# Substitutions in a nanobody directed at an antibiotic biosynthesis monooxygenase

The target was an antibiotic biosynthesis monooxygenase from Bacteroidota, possibly a single domain of the full protein. Its binding site combined helices, strands and a short loop, which a 119-residue nanobody approached with its complementarity-determining regions (CDRs).

Target sequence: MQVVLIDRFVVPAAAKAEFLERANINRDFIKHLPGFVEDNAYEEAGETDSRIVTVAVWADEDAFKKARIAVTEEYKRQNFDVAELIKRLHIQMERGIYKRLER

Starting nanobody: QVQLVESGGGLVQAGGSLRLSCGASGTTSGIIKMGWYRQASGKQRELVASIFSSGRTNYADSVKGRFTISRDNAKNTVYLQMNSLKPEDTAVYYCKASLLFPLWQEDYWGQGTQVTVSS

Backbone model:
């Protein structure tokens, strides 16, 4: 059963360029992980901030759990601290993990 | 690991005020959000107020205008100022902290502090 990770961000306008650069590095990495299905990013731009939503789909829960480990190790290799970025850039973030509802 | 300790609960007459505190200790660098929840006897735990590391706040409709959440960045401490208290505010109040990790989030809860508002 597919696992869907949805992140919702409110990104100040001054922080958008750095946020997107970092987000694209992360998105480029996950595309190579086993069980990655797809990801999409969407924006509602505002005058002072942008609301950005990312949707990443994993083939199953096992693939998602292995991806958590792989991303953790890669962020360490890169000296990247996601919580630091969120705090320093004044980004608001909400995360949800979903399963696909059957029709 | 994060430990949360609430304080400031007690008995107060309707119309009175209380200030709750929640101190976070341990590995706190990952905290991106803290908040207050409450649970009245026989009811489900509900959100009262939350504050992001950015400073943005959210409030339950039932407390807007009466309660204020704030944060002391230096101490990893959040406060809930409760004014114009009503008997309906009687509950155990819990502190929650959300820590962000790559691809997941962990939540930690305090043990709770009793707030009792008498008529």
């Amino acid at each position: 059963m597919q696992v869907v990770l949805i992140d919702r961000f409110v990104v100040p306008a001054a922080a958008k360029a750095e946020f997107l650069e970092r987000a694209n590095i992360n998105r480029d990495f996950i595309k190579h992980l086993p069980g990655f299905v797809e990801d999409n990013a969407y924006e509602e731009a505002g005058e002072t901030d942008s609301r950005i939503v990312t949707v990443a789909v994993w083939a199953d829960e096992d693939a998602f759990k292995k991806a958590r480990i792989a991303v953790t190790e890669e962020y360490k290799r890169q000296n990247f601290d996601v919580a630091e970025l969120i705090k320093r850039l004044h980004i608001q973030m909400e995360r949800g993990i979903y399963k696909r509802l059957e029709r | 690991q994060v430990q949360l300790v609430e304080s400031g609960g007690g008995l107060v007459q309707a119309g009175g005020s209380l200030r709750l505190s929640c101190g976070a200790s341990g590995t706190t660098s990952g905290i991106i959000k803290m908040g207050w929840y409450r649970q009245a006897s026989g009811k489900q735990r509900e959100l009262v107020a939350s504050i992001f590391s950015s400073g943005r706040t959210n409030y339950a409709d039932s407390v807007k205008g009466r309660f204020t959440i704030s944060r002391d960045n230096a101490k990893n401490t959040v406060y809930l100022q409760m004014n114009s208290l009503k008997p309906e505010d009687t509950a155990v109040y819990y502190c929650k902290a959300s820590l962000l990790f790559p691809l997941w989030q962990e939540d930690y809860w305090g043990q709770g502090t009793q707030v009792t508002v008498s008529s």

All structures and binding outcomes described here were computed, and none was measured. Each design was made from, and compared with, the best design so far, called the template. Substitutions were always in the nanobody, whose residues are numbered sequentially rather than by an antibody scheme.

## 1. Phe101→Asp

Phe101 in CDR3 formed a backbone hydrogen bond with target Arg95. Introduced into the template, Phe101→Asp produced a large loss in predicted binding. The variant could not be placed reliably on the target. Aspartate has the same backbone groups, so the original contact does not explain the loss.

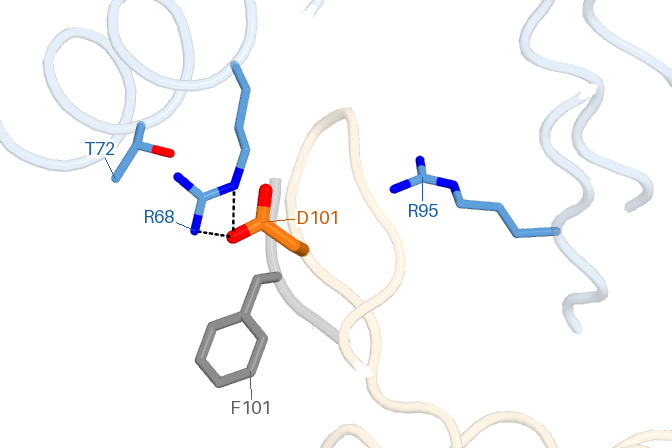
Phe101→Asp near target Arg68, Thr72 and Arg95, with the old side chain gray, the new one orange and target residues blue. The close-ups each come from a single predicted structure, whose polar contacts are dashed; the text follows the consensus of the predictions, so the two can differ.

## 2. Leu103→Ile

Leu103 in CDR3 lay against Ala67, Arg68 and Val71 on a target helix. Following Leu103→Ile, the modelled complex was less stable, and its geometry was uncertain. Isoleucine is similarly hydrophobic but branches closer to the backbone, which may have suited this surface poorly.

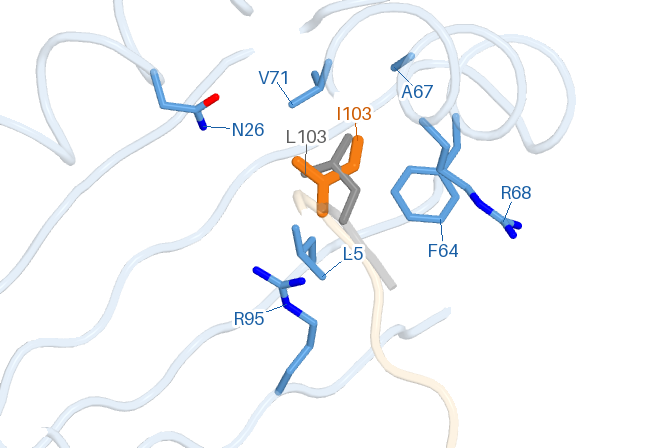
Leu103→Ile near target Phe64, Ala67, Arg68 and Val71.

## 3. Leu103→Glu

The same leucine, resting on target Ala67, Arg68 and Val71, was replaced with glutamate. Owing to this substitution, the predicted complex weakened greatly, and no dependable binding mode emerged. Despite the nearby arginine, a carboxylate was probably costly to bury in this largely nonpolar patch.

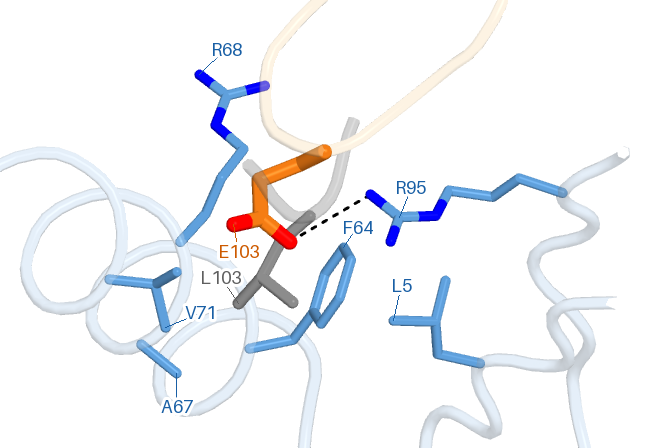
Leu103→Glu near target Ala67, Arg68, Val71 and Arg95.

## 4. Leu100→Phe

Leu100 in CDR3 touched target Val82, Ala83 and Met93. Judged against the template, the Leu100→Phe variant had a far looser predicted hold, with no well-defined orientation. The rigid ring may have been too large for the space between the target's helix and strand.

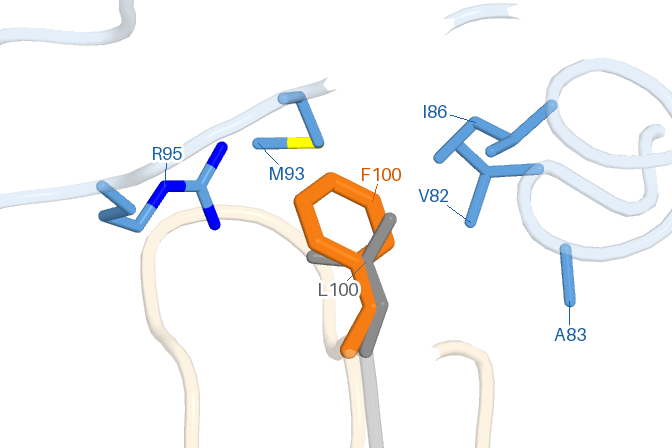
Leu100→Phe near target Val82, Ala83, Ile86 and Met93.

## 5. Leu103→Met

Methionine replaced Leu103 beside target Ala67, Arg68 and Val71. The prediction marked this as probably a neutral change, and the template was retained. Met103 kept those contacts and also reached target Trp58 and Phe64. A flexible nonpolar chain apparently fitted, although the extra reach brought no net benefit.

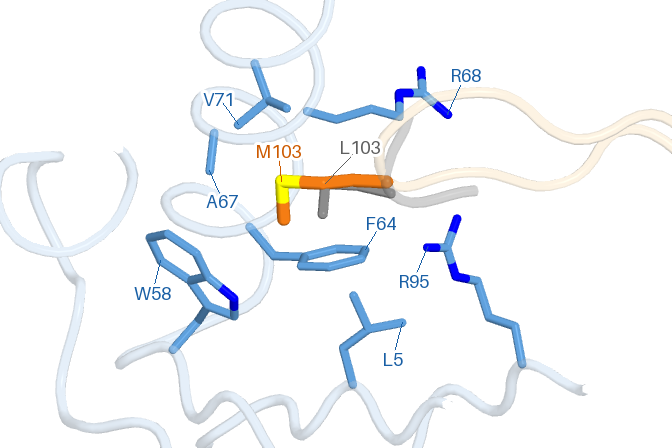
Leu103→Met near target Trp58, Phe64, Ala67, Arg68 and Val71.

## 6. Pro102→Lys and Trp104→Tyr

In CDR3, Pro102 nestled against target Val71, Thr72 and Tyr75, while Trp104 lay on target Arg68. Introduced together, Pro102→Lys and Trp104→Tyr produced a large loss in computed binding and left the arrangement unresolved. Lysine may have loosened the loop or brought unwelcome charge near the target's arginines, but the two effects could not be separated.

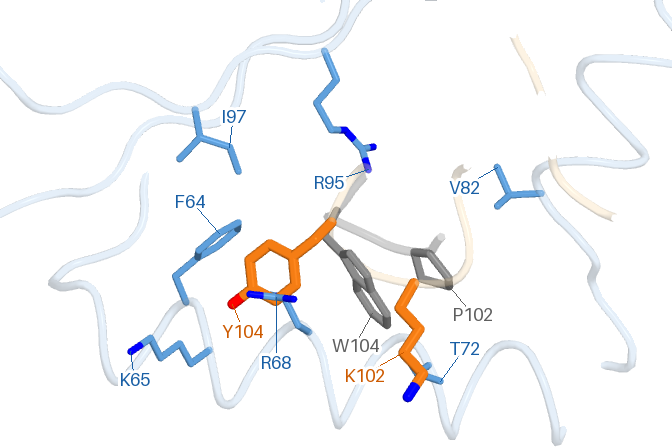
Pro102→Lys and Trp104→Tyr, laid onto the template's pose, near target Arg68, Thr72 and Arg95.

## 7. Arg56→Ser

Arg56 in CDR2 lay against target Gln92 and hydrogen-bonded to it. Following Arg56→Ser, the modelled complex was more stable, and this design became the template. Serine preserved both interactions, so the contacts alone do not explain the gain. Shedding a long, flexible, charged side chain may have made binding less costly.

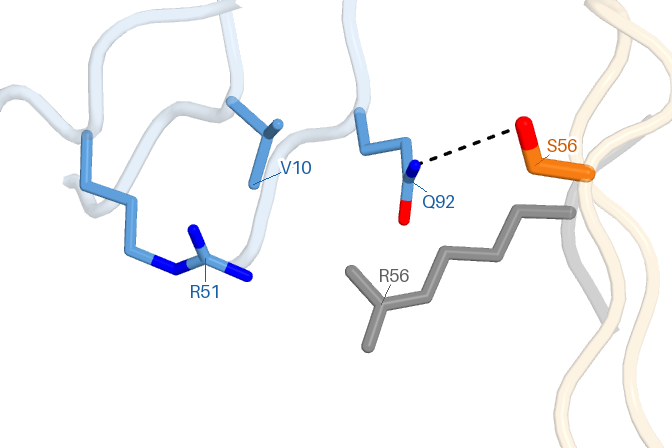
Arg56→Ser near target Val10, Arg51 and Gln92.

## 8. Ile32→Met and Phe52→Leu

Ile32 in CDR1 contacted target Ala83 and Ile86, and Phe52 in CDR2 contacted target Gln92. Owing to Ile32→Met and Phe52→Leu together, the predicted complex weakened sharply and could not be modelled with confidence. Both substitutions kept nonpolar character, suggesting that shape mattered, though either could have been responsible.

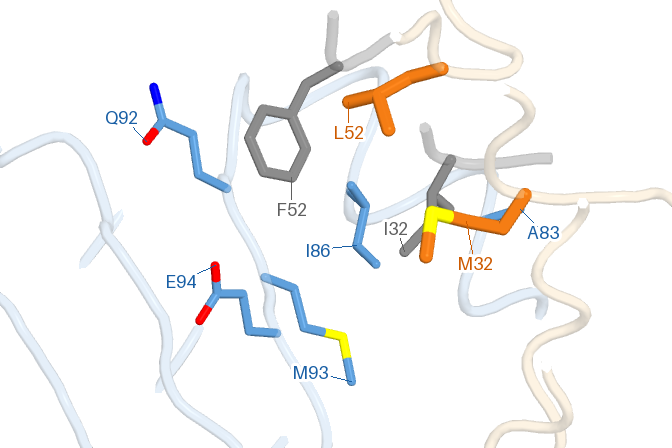
Ile32→Met and Phe52→Leu near target Ala83, Ile86 and Gln92.

## 9. Phe101→Leu and Trp104→Asp

Phe101 and Trp104 each made a backbone hydrogen bond with target Arg95, and Trp104 also rested on target Arg68. Judged against the template, the variant with Phe101→Leu and Trp104→Asp had a firmer predicted hold, and both substitutions were carried forward.

The bonds to Arg95 persisted. Asp104 stayed against Arg68 and formed a salt bridge with it, while the backbone of nanobody Leu103 gained a hydrogen bond to the same arginine. Charge pairing is a plausible explanation, but neither substitution was tested alone.

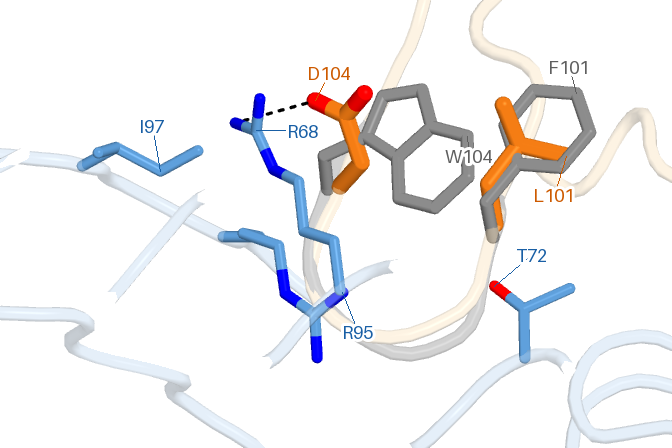
Phe101→Leu and Trp104→Asp near target Arg68, Thr72, Arg95 and Ile97.

## 10. Phe52→His

Phe52 lay across Gln92 and Glu94 on a target strand. Phe52→His was predicted to give a better binder and was adopted into the template. His52 kept the Gln92 contact, gave up Glu94 and hydrogen-bonded to the backbone of target Met93.

Nanobody Ser54 shifted from target His90 to Gln92, while nanobody Ile32 and Ser53 lost contact with target Ile86 and Lys87, respectively. A ring able to bond to the strand's backbone apparently outweighed these losses.

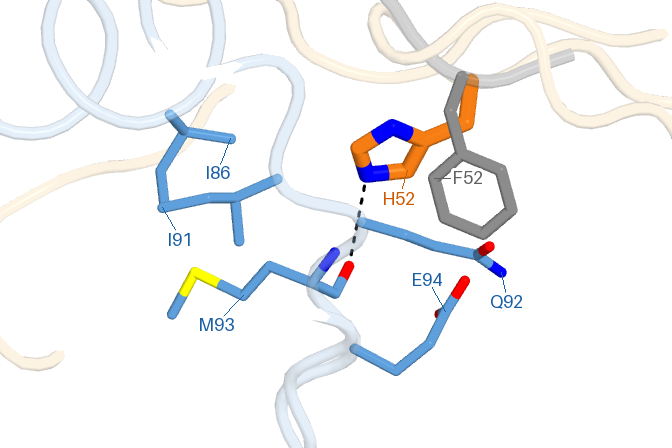
Phe52→His near target Gln92, Met93 and Glu94.

## 11. Pro102→Val

Pro102 sat against target Val71, Thr72 and Tyr75. Introduced into the template, Pro102→Val produced a loss in predicted binding. Valine touched the same residues, so the difference may have come from proline's ring, which restricts the backbone and could hold CDR3 in shape.

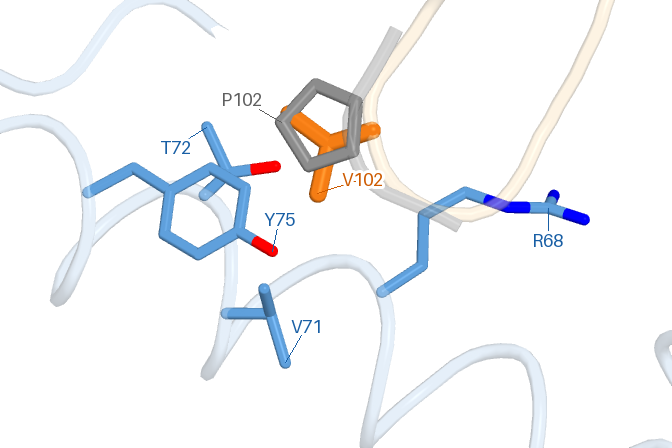
Pro102→Val near target Val71, Thr72 and Tyr75.

## 12. Ser56→Thr

Ser56 hydrogen-bonded to target Gln92. Following Ser56→Thr, the modelled complex was about equally stable, and serine was kept. Threonine preserved the bond and also leaned against Gln92, suggesting that there was room for its methyl group but little to gain from it.

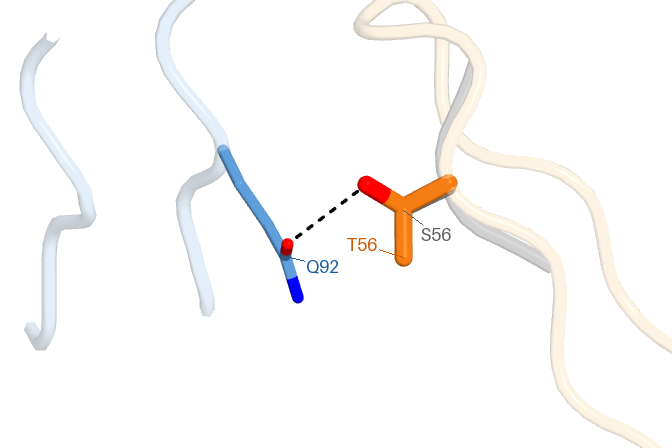
Ser56→Thr beside target Gln92.

## 13. Ser56→Glu and Leu103→Arg

Ser56 bonded to target Gln92, while Leu103 contacted target Phe64, Ala67, Arg68 and Val71 and bonded to Arg68 through its backbone. Owing to Ser56→Glu and Leu103→Arg together, the computed complex weakened greatly, with no trustworthy placement. Arginine in a nonpolar patch beside another arginine was a likely liability, although Glu56 may also have contributed.

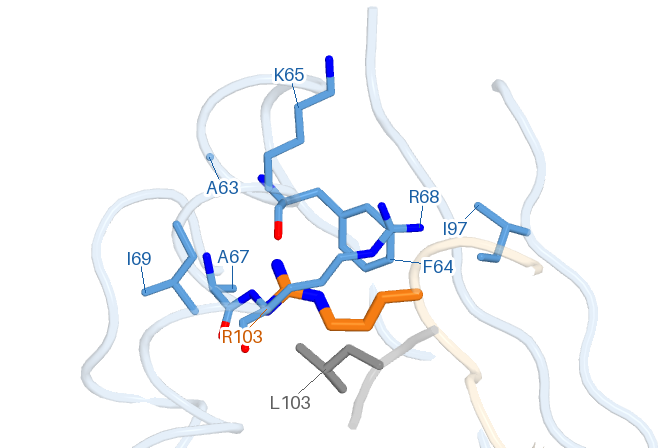
Leu103→Arg, laid onto the template's pose, near target Phe64, Ala67 and Arg68.

## 14. Pro102→Asn

Asparagine replaced the proline lying against target Val71, Thr72 and Tyr75. Judged against the template, this variant's predicted hold was far looser, and its position was uncertain. Asparagine lacks both proline's rigidity and the nonpolar surface that valine retained, which may explain why it fared worse than either.

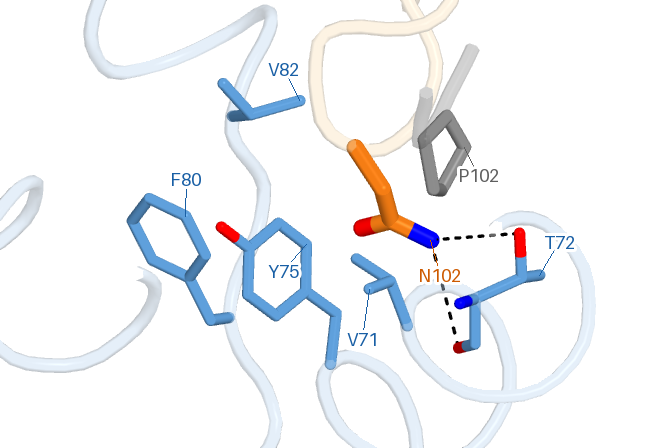
Pro102→Asn near target Val71, Thr72 and Tyr75.

## 15. Asp104→Pro

Asp104 lay against target Arg68 in a salt bridge and made a backbone hydrogen bond with target Arg95. Asp104→Pro was predicted to give a much worse binder, and no convincing complex was obtained. Proline has neither a charge nor a backbone NH, so it may have disrupted both interactions and distorted the loop.

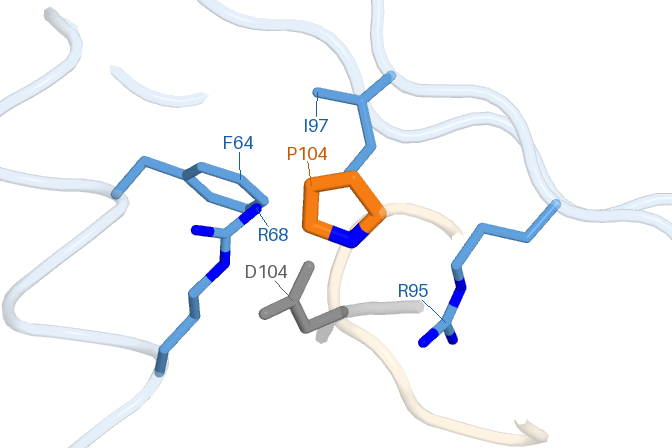
Asp104→Pro, laid onto the template's pose, near target Arg68, Arg95 and Ile97.

## 16. Leu103→Ser

Leu103 covered target Phe64, Ala67, Arg68 and Val71, with a backbone bond to Arg68. Introduced into the template, Leu103→Ser produced a large loss in predicted binding. Serine touched only Arg68 and no longer bonded to it. Nanobody Pro102 gained a backbone hydrogen bond to target Arg95, but this apparently could not offset the lost hydrophobic contact.

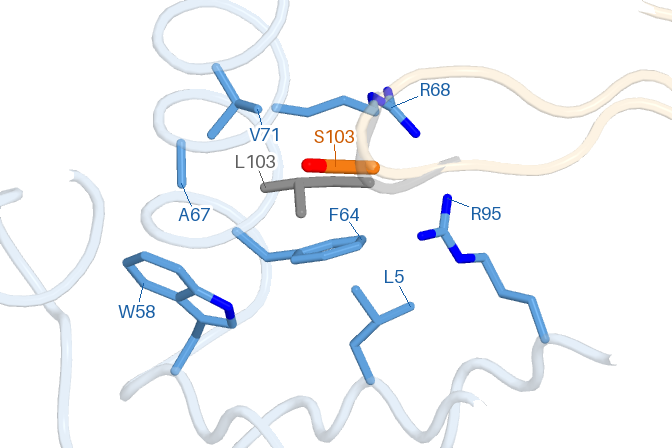
Leu103→Ser near target Phe64, Ala67, Arg68 and Val71.

## 17. His52→Asn

His52 rested on target Gln92 and bonded to the backbone of target Met93. Following His52→Asn, the modelled complex was much less stable. Asparagine only grazed Gln92 and lost the Met93 bond, and nanobody Ser54 also left Gln92. Since phenylalanine had served better than this, ring size probably mattered as well as polarity.

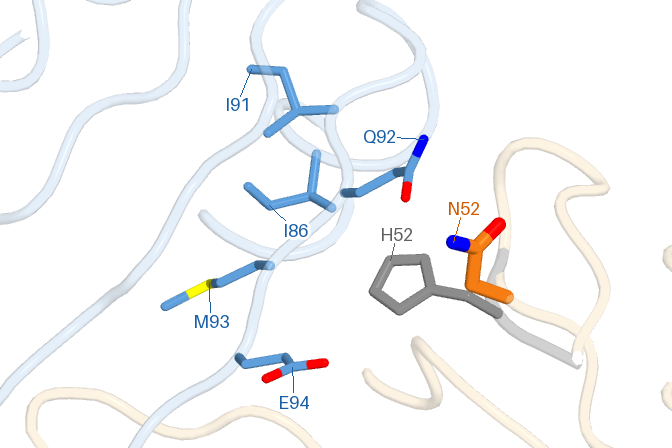
His52→Asn near target Gln92, Met93 and Glu94.

## 18. Ser56→Asn

Asparagine replaced Ser56, the hydrogen-bond partner of target Gln92. With this substitution, the predicted complex stayed about as strong as before, and the template was unchanged. Asn56 touched Gln92 without bonding to it, suggesting that this hydrogen bond was dispensable.

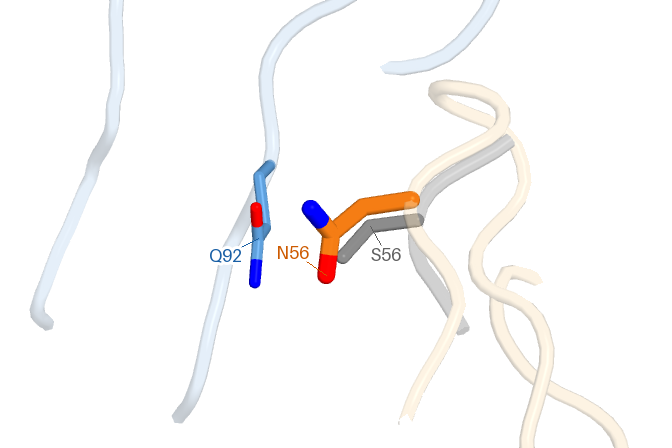
Ser56→Asn beside target Gln92.

## Final design and requirements of the target

Design 10 was the best overall, carrying Phe52→His, Arg56→Ser, Phe101→Leu and Trp104→Asp. It was predicted to bind far better than the starting nanobody, through a confidently modelled interface.

Final nanobody: QVQLVESGGGLVQAGGSLRLSCGASGTTSGIIKMGWYRQASGKQRELVASIHSSGSTNYADSVKGRFTISRDNAKNTVYLQMNSLKPEDTAVYYCKASLLLPLDQEDYWGQGTQVTVSS

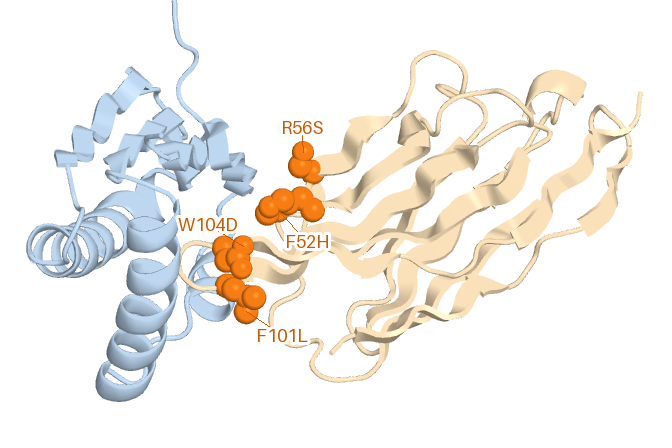
The final complex, with the target pale blue, the nanobody pale orange and the side chains that differ from the start as orange spheres.

The predictions favored a closely fitted, mostly nonpolar CDR3. Leu100 suited target Val82 and Met93, and Pro102 suited target Val71, Thr72 and Tyr75. Position 103 needed leucine or methionine against target Phe64, Ala67, Arg68 and Val71. Leu101 and Asp104 were favored as a pair, with both backbones bonding to target Arg95 and the aspartate pairing with target Arg68.

In CDR2, the predictions favored histidine at 52, reaching the target's Met93 backbone, and a small, neutral polar residue at 56 beside target Gln92. In CDR1, the final model showed backbone bonds from Ser29 and Ile31 to target Lys87 and a salt bridge from Lys33 to target Glu94, although these positions were not varied.

The predictions argued against phenylalanine at 100, aspartate at 101, valine or asparagine at 102, isoleucine, serine or glutamate at 103, proline at 104 and asparagine at 52.